Substitutions in a nanobody and their predicted effects on binding

The target is an archaeal oxoglutarate/iron-dependent oxygenase C-terminal degradation domain-containing protein.

Target sequence: MPEINFYYLEEATLSNLNRIFNSSDFPFVRLSKFLDIDSVDYNPSLVEEENIGYFKRNSSKAVLEDFWKSPNFLKFLKKVTGLTLSFRDAKHLSYGAGDYSLLHTDELESNRLAVVYDFTKKWRLEWGGYDLYTSPDKEPLICNRDYGSLMIVKLNEGDLSCTRYVSLKSKESAVIDFATFIAE

Starting nanobody, numbered sequentially rather than by an antibody scheme: QVQLVESGGGLVQAGGSLRLSCAASESNLIIFAMGWFRQAPGPEREFVATIDWFLGETYYRNSVKGRFTISRDNAKNTVYLQMNNMKPEDTAVYYCAARLKRRGSRGGEKEYWGQGTQVTVSS

Here is the predicted structure of the unmutated complex.
Amino acid sequence: MPEINFYYLEEATLSNLNRIFNSSDFPFVRLSKFLDIDSVDYNPSLVEEENIGYFKRNSSKAVLEDFWKSPNFLKFLKKVTGLTLSFRDAKHLSYGAGDYSLLHTDELESNRLAVVYDFTKKWRLEWGGYDLYTSPDKEPLICNRDYGSLMIVKLNEGDLSCTRYVSLKSKESAVIDFATFIAE
Amino acid sequence: QVQLVESGGGLVQAGGSLRLSCAASESNLIIFAMGWFRQAPGPEREFVATIDWFLGETYYRNSVKGRFTISRDNAKNTVYLQMNNMKPEDTAVYYCAARLKRRGSRGGEKEYWGQGTQVTVSS
């Protein structure tokens, strides 16, 4: 099981992250180099998914599923967010050339935490494939591909997320673990 | 029960144009996406075009890109498909599809389909 980068376990860091996360009506934090691993050489059994007006992509069981469920990670999330959370679901998602997801709730309208770990290497910005989070009457959040980063965002009723279209010129896939936790 | 009501199908000569429309039958909906699929004689239903309702972004099957244009009218909960320079291989039953939910309902969006409209392109 991969380890959280020691920087994010320091009490001063956690206190600062909690303050930042709770400073906005649309709370989020982005953590670079979150896990202390050299590389992820995982070859998941990807299955092509296509759903009408929703997404076209490949998916598998989350690469870090045991980590997302772990007591240590849940404790970390509680310290950062201040929320009481339970694990709901996680998937590994791969978006190749021409793939996308449209804005959606992940079949949830309840208050939830989206947690996204980025496995994407060698990405060019012109290929698209970034994550987008929206909240009514708020500026959208754009999360570009960044290997080893962790995005934590609170999504309330009416909030949506997607992975934007990947250009047909892309030579790589945008690859993430997407985990959802129910708040309260 | 939410219904999708399609119109605009018919017979057209190759090189001609048709415009399809599809309206959701209820008010008080949250629409996430609407789009068009088609089924030619045979078992396969194929994607044609979709529009993201919040961003207005459009996605097309490669074989129709540049010839077909999807658009929307948010106030009318309506999606349109403008089909230009039509070819015999565009002959199919065209289905409207949407992902939407009623405001205040529990859970997230669900998938809805129209009954289809025949489009025939003669050579």

Every structure and binding outcome here is a computed prediction, with no experimental measurement behind it.

1. Is T50→K likely to make the binder stickier toward the target? No, likely far less sticky. In the starting design, T50 of CDR2 only grazes target G53, Y100 and L102, and with lysine there the model finds no reliable bound arrangement. A long, charged side chain probably fits badly against this largely nonpolar patch. The starting design remains the running best.

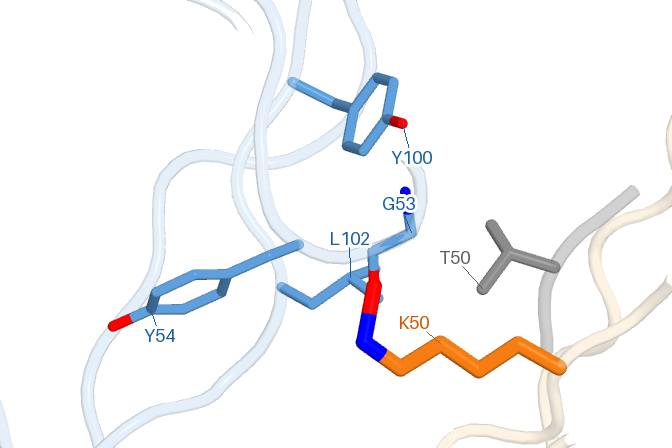
T50→K beside target G53, Y54, Y100 and L102, with the old side chain in gray, the new one in orange and target residues in blue. Here and below, any dashes link polar atoms that lie close in one sampled model; some don't hold up in repeat predictions, and the text doesn't count them.

2. Relative to the running best, would G108→S be expected to raise or lower binding to the target? Lower it, most likely, and by a lot. G108 in CDR3 lies lightly against the target loop at T105, E107, L108 and E109, whereas the serine variant cannot be placed with confidence. Glycine may be needed because it takes little room and allows backbone angles that other residues resist.

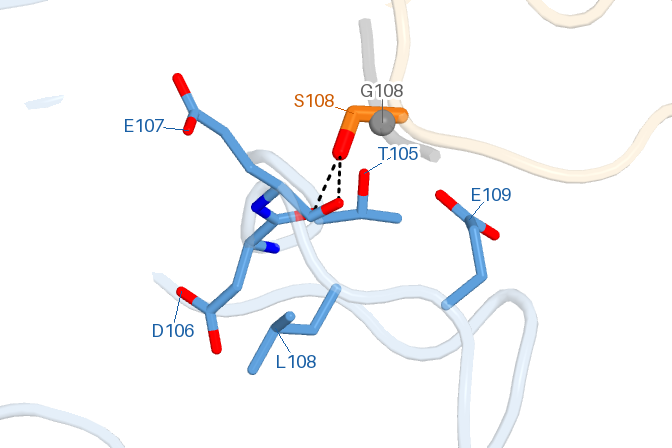
G108→S beside the target loop from T105 to E109.

3. Suppose F54→L were present. Would this nanobody become a poorer binder of the target? Yes, it is predicted to be a poorer one. F54 in CDR2 rests against target L103 and L160, and with leucine the binding mode becomes uncertain. Leucine is still hydrophobic, so the loss suggests that these two target side chains favor the larger, flatter surface of a ring.

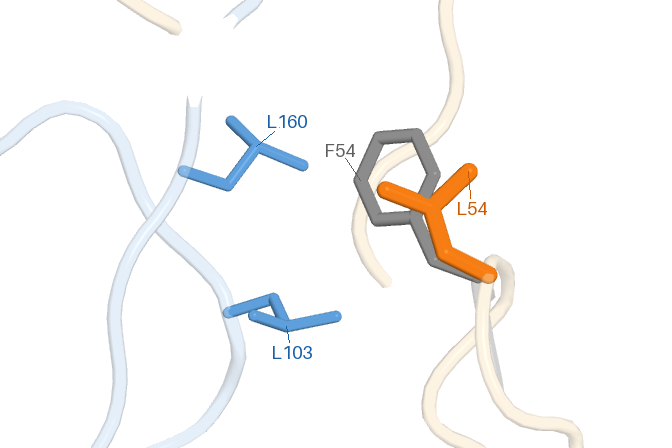
F54→L with target L103 and L160.

4. With R99→K, is binding to the target tightened or loosened? Tightened, by the look of the prediction. R99 in CDR3 lies against target Y54; lysine keeps that contact, adds one with target I52 and hydrogen-bonds to target N51. Binder F32 and E109 also come to press on target Y54, with E109 hydrogen-bonding to it, while F32 leaves target H104. The slimmer lysine tip may let its neighbors close around the tyrosine. K99 is carried forward.

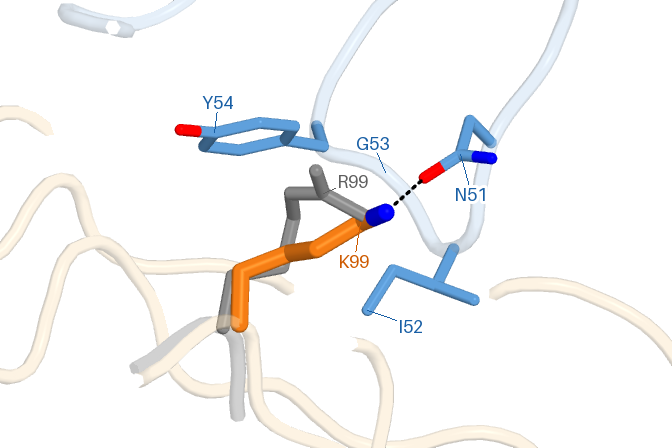
R99→K with target N51, I52, G53 and Y54.

5. Is G107→N likely to make the binder stickier toward the target? No, likely much less sticky. G107 in CDR3 makes a backbone hydrogen bond to target E109, while asparagine only brushes that residue. The bond is lost, but the underlying cost may be that a side chain here disturbs a loop shape that glycine adopts easily.

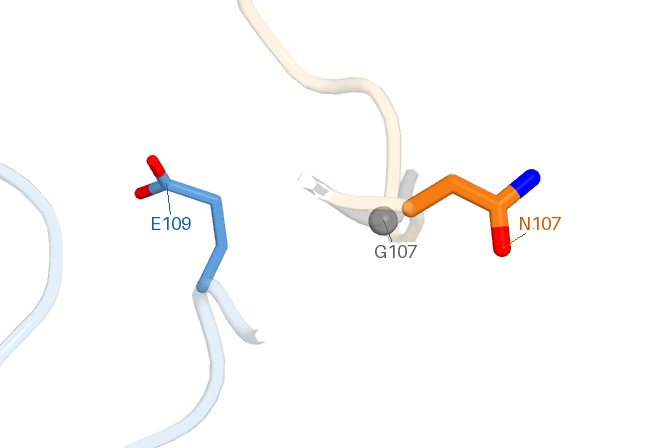
G107→N next to target E109.

6. Relative to the running best, would E111→D be expected to raise or lower binding? Lower it, most likely. E111 in CDR3 sits against target I52, and aspartate does too. The substitution keeps the negative charge and shortens the side chain by one carbon, so reach may matter, but the contacts do not explain the loss.

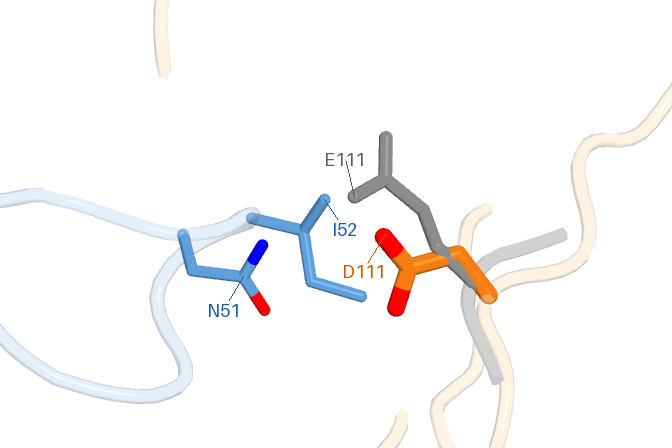
E111→D near target N51 and I52.

7. Suppose F54→A were present. Would this nanobody become a poorer binder? Yes, a far poorer one in the prediction. Alanine removes the CDR2 ring that covers target L103 and L160, and no dependable complex emerges. Leucine at this position costs less than alanine does, which fits the idea that the penalty grows as nonpolar surface is taken away.

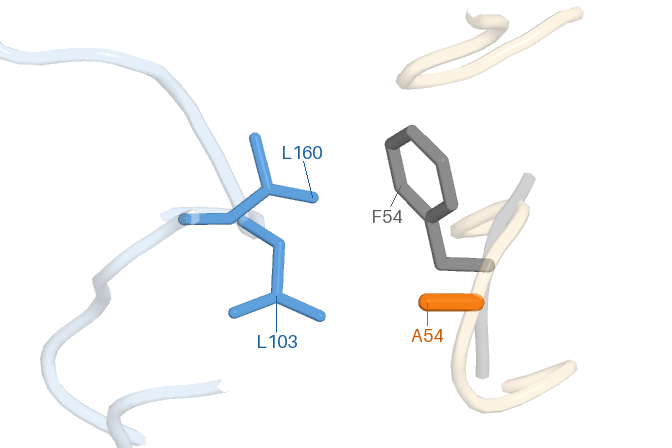
F54→A with target L103 and L160.

8. With D52→Y, is binding to the target tightened or loosened? Greatly loosened, according to the model. D52 in CDR2 lies against target L102 and hydrogen-bonds to the backbone of target L103, but the tyrosine variant has no convincing placement. A short carboxylate is well suited to meeting a backbone amide, and a bulky ring probably both forfeits that bond and crowds the site.

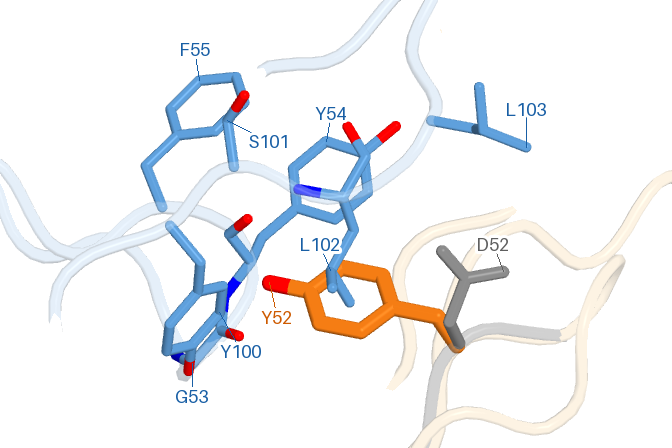
D52→Y, laid onto the earlier design's pose, among target G53, Y54, Y100, L102 and L103.

9. Is T50→V likely to make the binder stickier toward the target? Yes, likely stickier. In the running best, T50 of CDR2 contacts target G53; valine keeps that contact and also meets target L102. Valine has nearly the shape of threonine, with a methyl in place of the hydroxyl, so it plausibly matches the nonpolar surroundings without needing more room. V50 joins K99 in the running best.

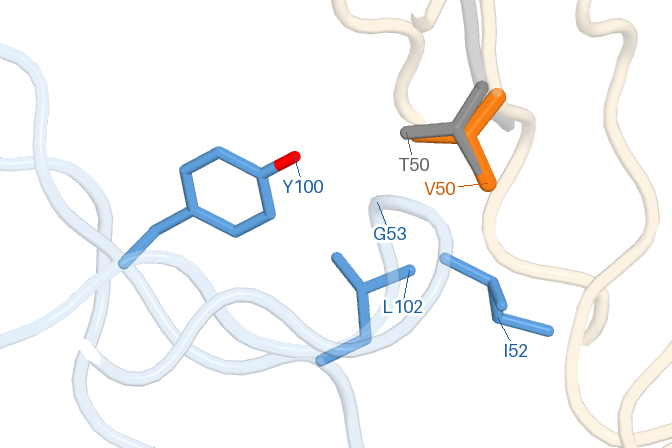
T50→V with target I52, G53, Y100 and L102.

10. Relative to the running best, would E109→L in the binder be expected to raise or lower binding? Lower it sharply, most likely. This CDR3 glutamate hydrogen-bonds to target Y54 and to both the side chain and backbone of target T105, while resting against target Y54 and H104. With leucine, the model cannot settle on a complex. A hydrocarbon side chain can make none of those bonds, which probably accounts for the loss.

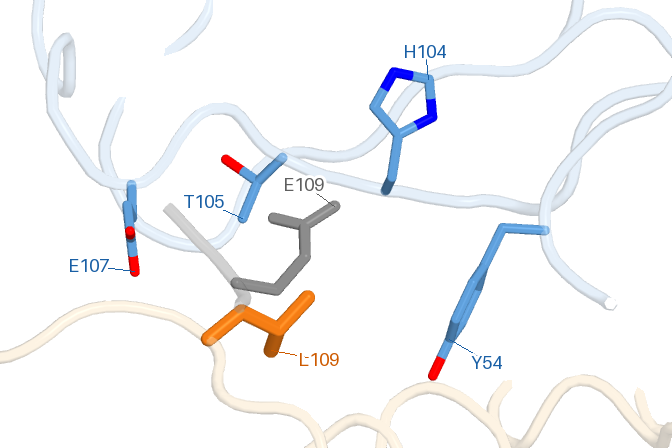
Binder E109→L with target Y54, H104, T105 and E107.

11. Suppose Y59→R were present. Would this nanobody become a poorer binder? Yes, a much poorer one is expected. Y59 in CDR2 nestles against target Y100, L102 and Y165, and the arginine variant is not reliably positioned on the target. This aromatic and aliphatic cluster seems to prefer a rigid ring to a flexible, charged chain.

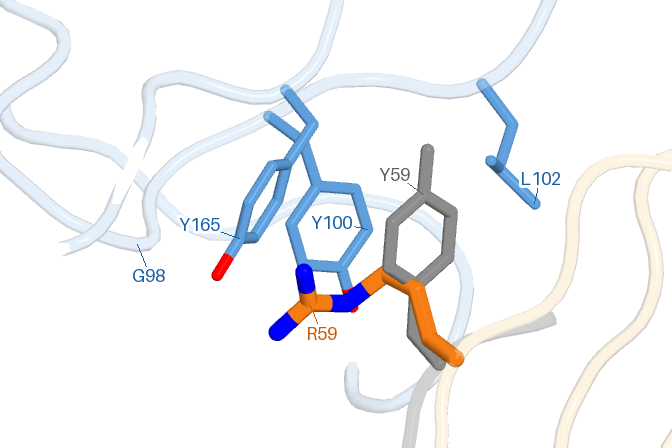
Y59→R with target G98, Y100, L102 and Y165.

12. With K99→R, which restores the starting residue, is binding tightened or loosened? Loosened, by the look of the model. Arginine at this CDR3 position keeps lysine's contacts with target I52 and Y54 and forms a salt bridge with target E107, but gives up the hydrogen bond to target N51. Binder F32 and E109 also stop packing against target Y54. The new salt bridge apparently does not repay these losses, and K99 stays.

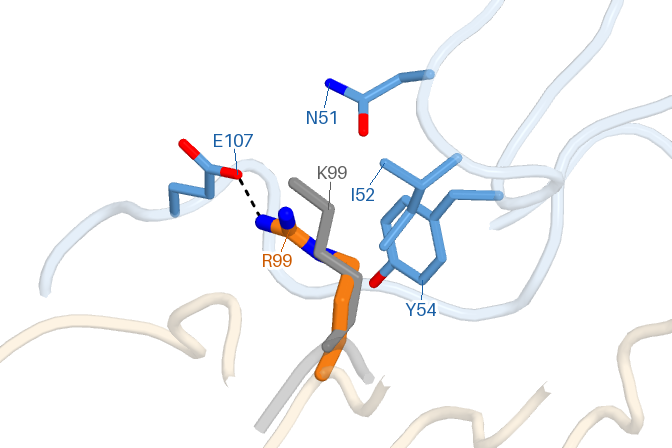
K99→R with target N51, I52, Y54 and E107.

13. Is G107→R likely to make the binder stickier toward the target? No, likely far less sticky. In the current running best, G107 of CDR3 only skims target E109, whereas arginine makes a backbone hydrogen bond to it. The contacts therefore do not account for the result. Since asparagine also fares badly here, the loop may depend on the conformational freedom of glycine more than on that bond.

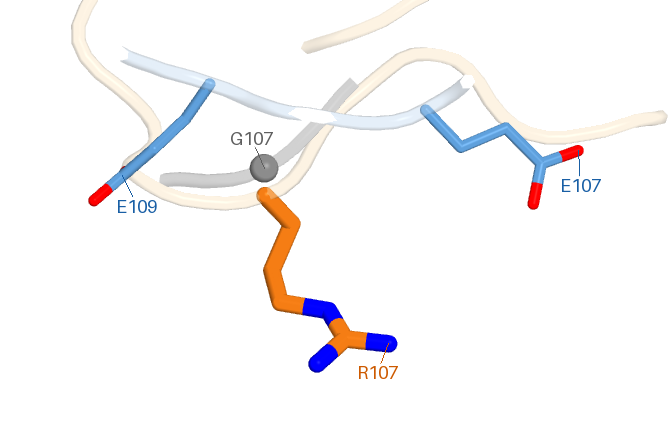
G107→R near target E107 and E109.

14. Relative to the running best, would A97→P be expected to raise or lower binding? Raise it, most likely. A97, at the base of CDR3, scarcely reaches target I52, while the proline ring sits against it. The hydrogen bond from binder D52 to the backbone of target L103, seen in an earlier design, also reappears. Added nonpolar contact is a plausible cause, and proline may steady the loop as well. P97 is carried forward with V50 and K99.

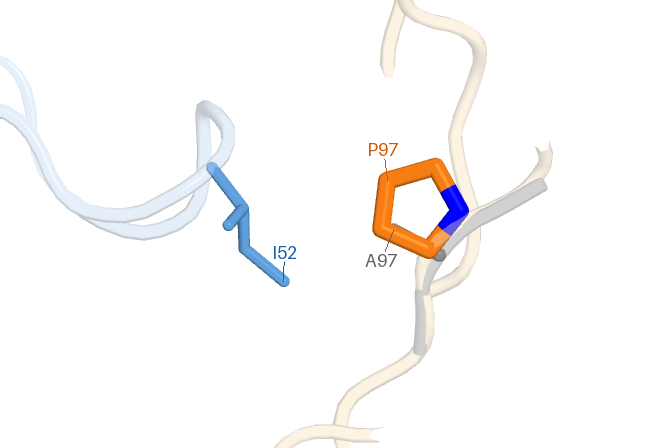
A97→P next to target I52.

15. Suppose G108→N were present. Would this nanobody become a poorer binder? Yes, it is computed to be far poorer. G108 in CDR3 has only glancing contact with target T105, E107, L108 and E109, while asparagine leans on target E107. That added contact does not explain the loss. Taken with the serine variant, it suggests that this stretch of loop tolerates a side chain poorly.

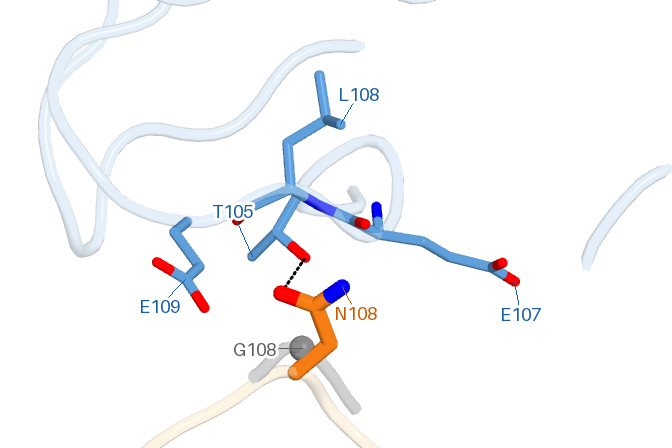
G108→N beside target T105, E107, L108 and E109.

16. With R106→Y, is binding to the target tightened or loosened? Seemingly neither; predicted binding is about the same. R106 in CDR3 lies against target E109, and tyrosine makes no consistent contact with the target. Binder K101 takes up contact with target E109, so either it compensates or the original contact contributes little. The running best keeps R106.

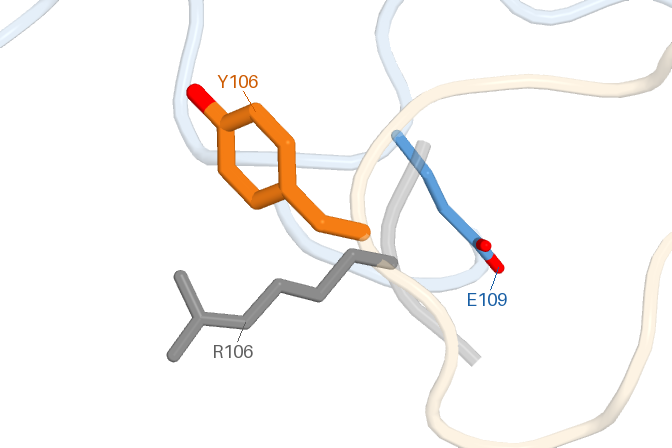
R106→Y near target E109.

17. Is V50→H likely to make the binder stickier toward the target? No, likely much less sticky. V50 in CDR2 fits against target G53 and L102, and histidine leaves the model without a trustworthy binding mode. Like lysine at this position, histidine is larger and more polar than valine, which points to a tight space best filled by a small hydrophobic side chain.

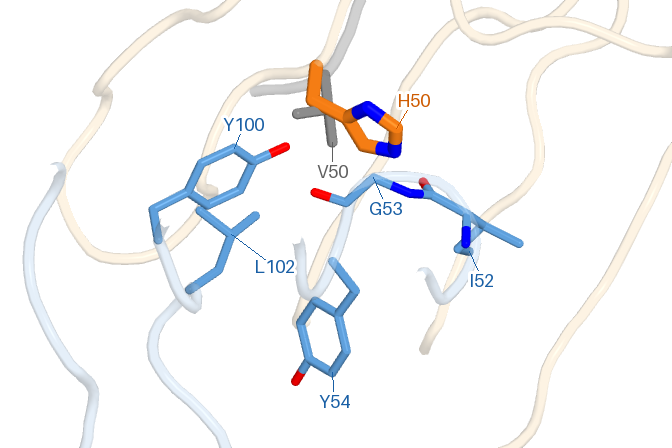
V50→H, laid onto the earlier design's pose, with target I52, G53, Y54, Y100 and L102.

18. Relative to the running best, would E109→N in the binder be expected to raise or lower binding? Lower it a great deal, most likely. The CDR3 glutamate rests on target Y54 and hydrogen-bonds to it and to the side chain and backbone of target T105; the asparagine variant cannot be docked with any certainty. Asparagine is polar but shorter and uncharged. Since leucine also does badly, the site probably needs the reach of glutamate, its carboxylate, or both.

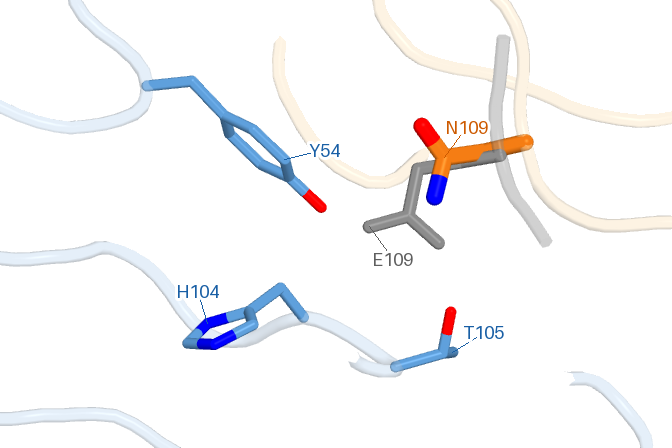
Binder E109→N, laid onto the earlier design's pose, with target Y54, H104 and T105.

The best design overall is T50→V/A97→P/R99→K. It is predicted to bind far better than the starting nanobody, although confidence in its modelled interface is only moderate.

Final sequence: QVQLVESGGGLVQAGGSLRLSCAASESNLIIFAMGWFRQAPGPEREFVAVIDWFLGETYYRNSVKGRFTISRDNAKNTVYLQMNNMKPEDTAVYYCPAKLKRRGSRGGEKEYWGQGTQVTVSS

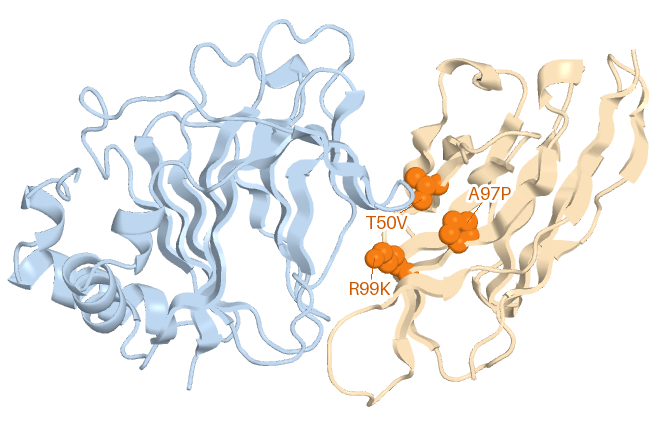
The whole final complex, with the target in pale blue, the binder in pale orange and the side chains of T50→V/A97→P/R99→K as orange spheres.

The predictions favor a binder that closely surrounds the target segment from N51 to Y54. Target I52 is covered by binder F37, P97, K99, E111 and W113, and target G53 by binder F47 and V50. In the binder, position 50 does best with small, nonpolar valine, position 97 with proline over alanine, and position 111 with glutamate over aspartate. Lysine is preferred to arginine at 99, where it bonds to target N51 and joins binder F32, A33 and E109 around target Y54. Binder position 109 calls for glutamate, whose hydrogen bonds link target Y54 and T105.

Along CDR2, the predictions favor aromatic rings on the target's hydrophobic patches: binder F54 on target L103 and L160, and binder Y59 on target Y100, L102 and Y165. The short, acidic binder D52 suits the backbone of target L103. Binder L55 contacts target L103 and binder E57 forms a salt bridge with target R164, though no variant tests either.

The changes to avoid in the binder, on these predictions, are large polar residues at 50, a bulky ring at 52, loss of the rings at 54 and 59, loss of the glutamate at 109, and replacement of the glycines at 107 and 108. Position 106 accepts tyrosine with no evident gain or cost. A new contact or salt bridge does not by itself improve modelled binding, and the favored substitutions are modest changes in size that appear to refine the fit around target I52, Y54 and L102.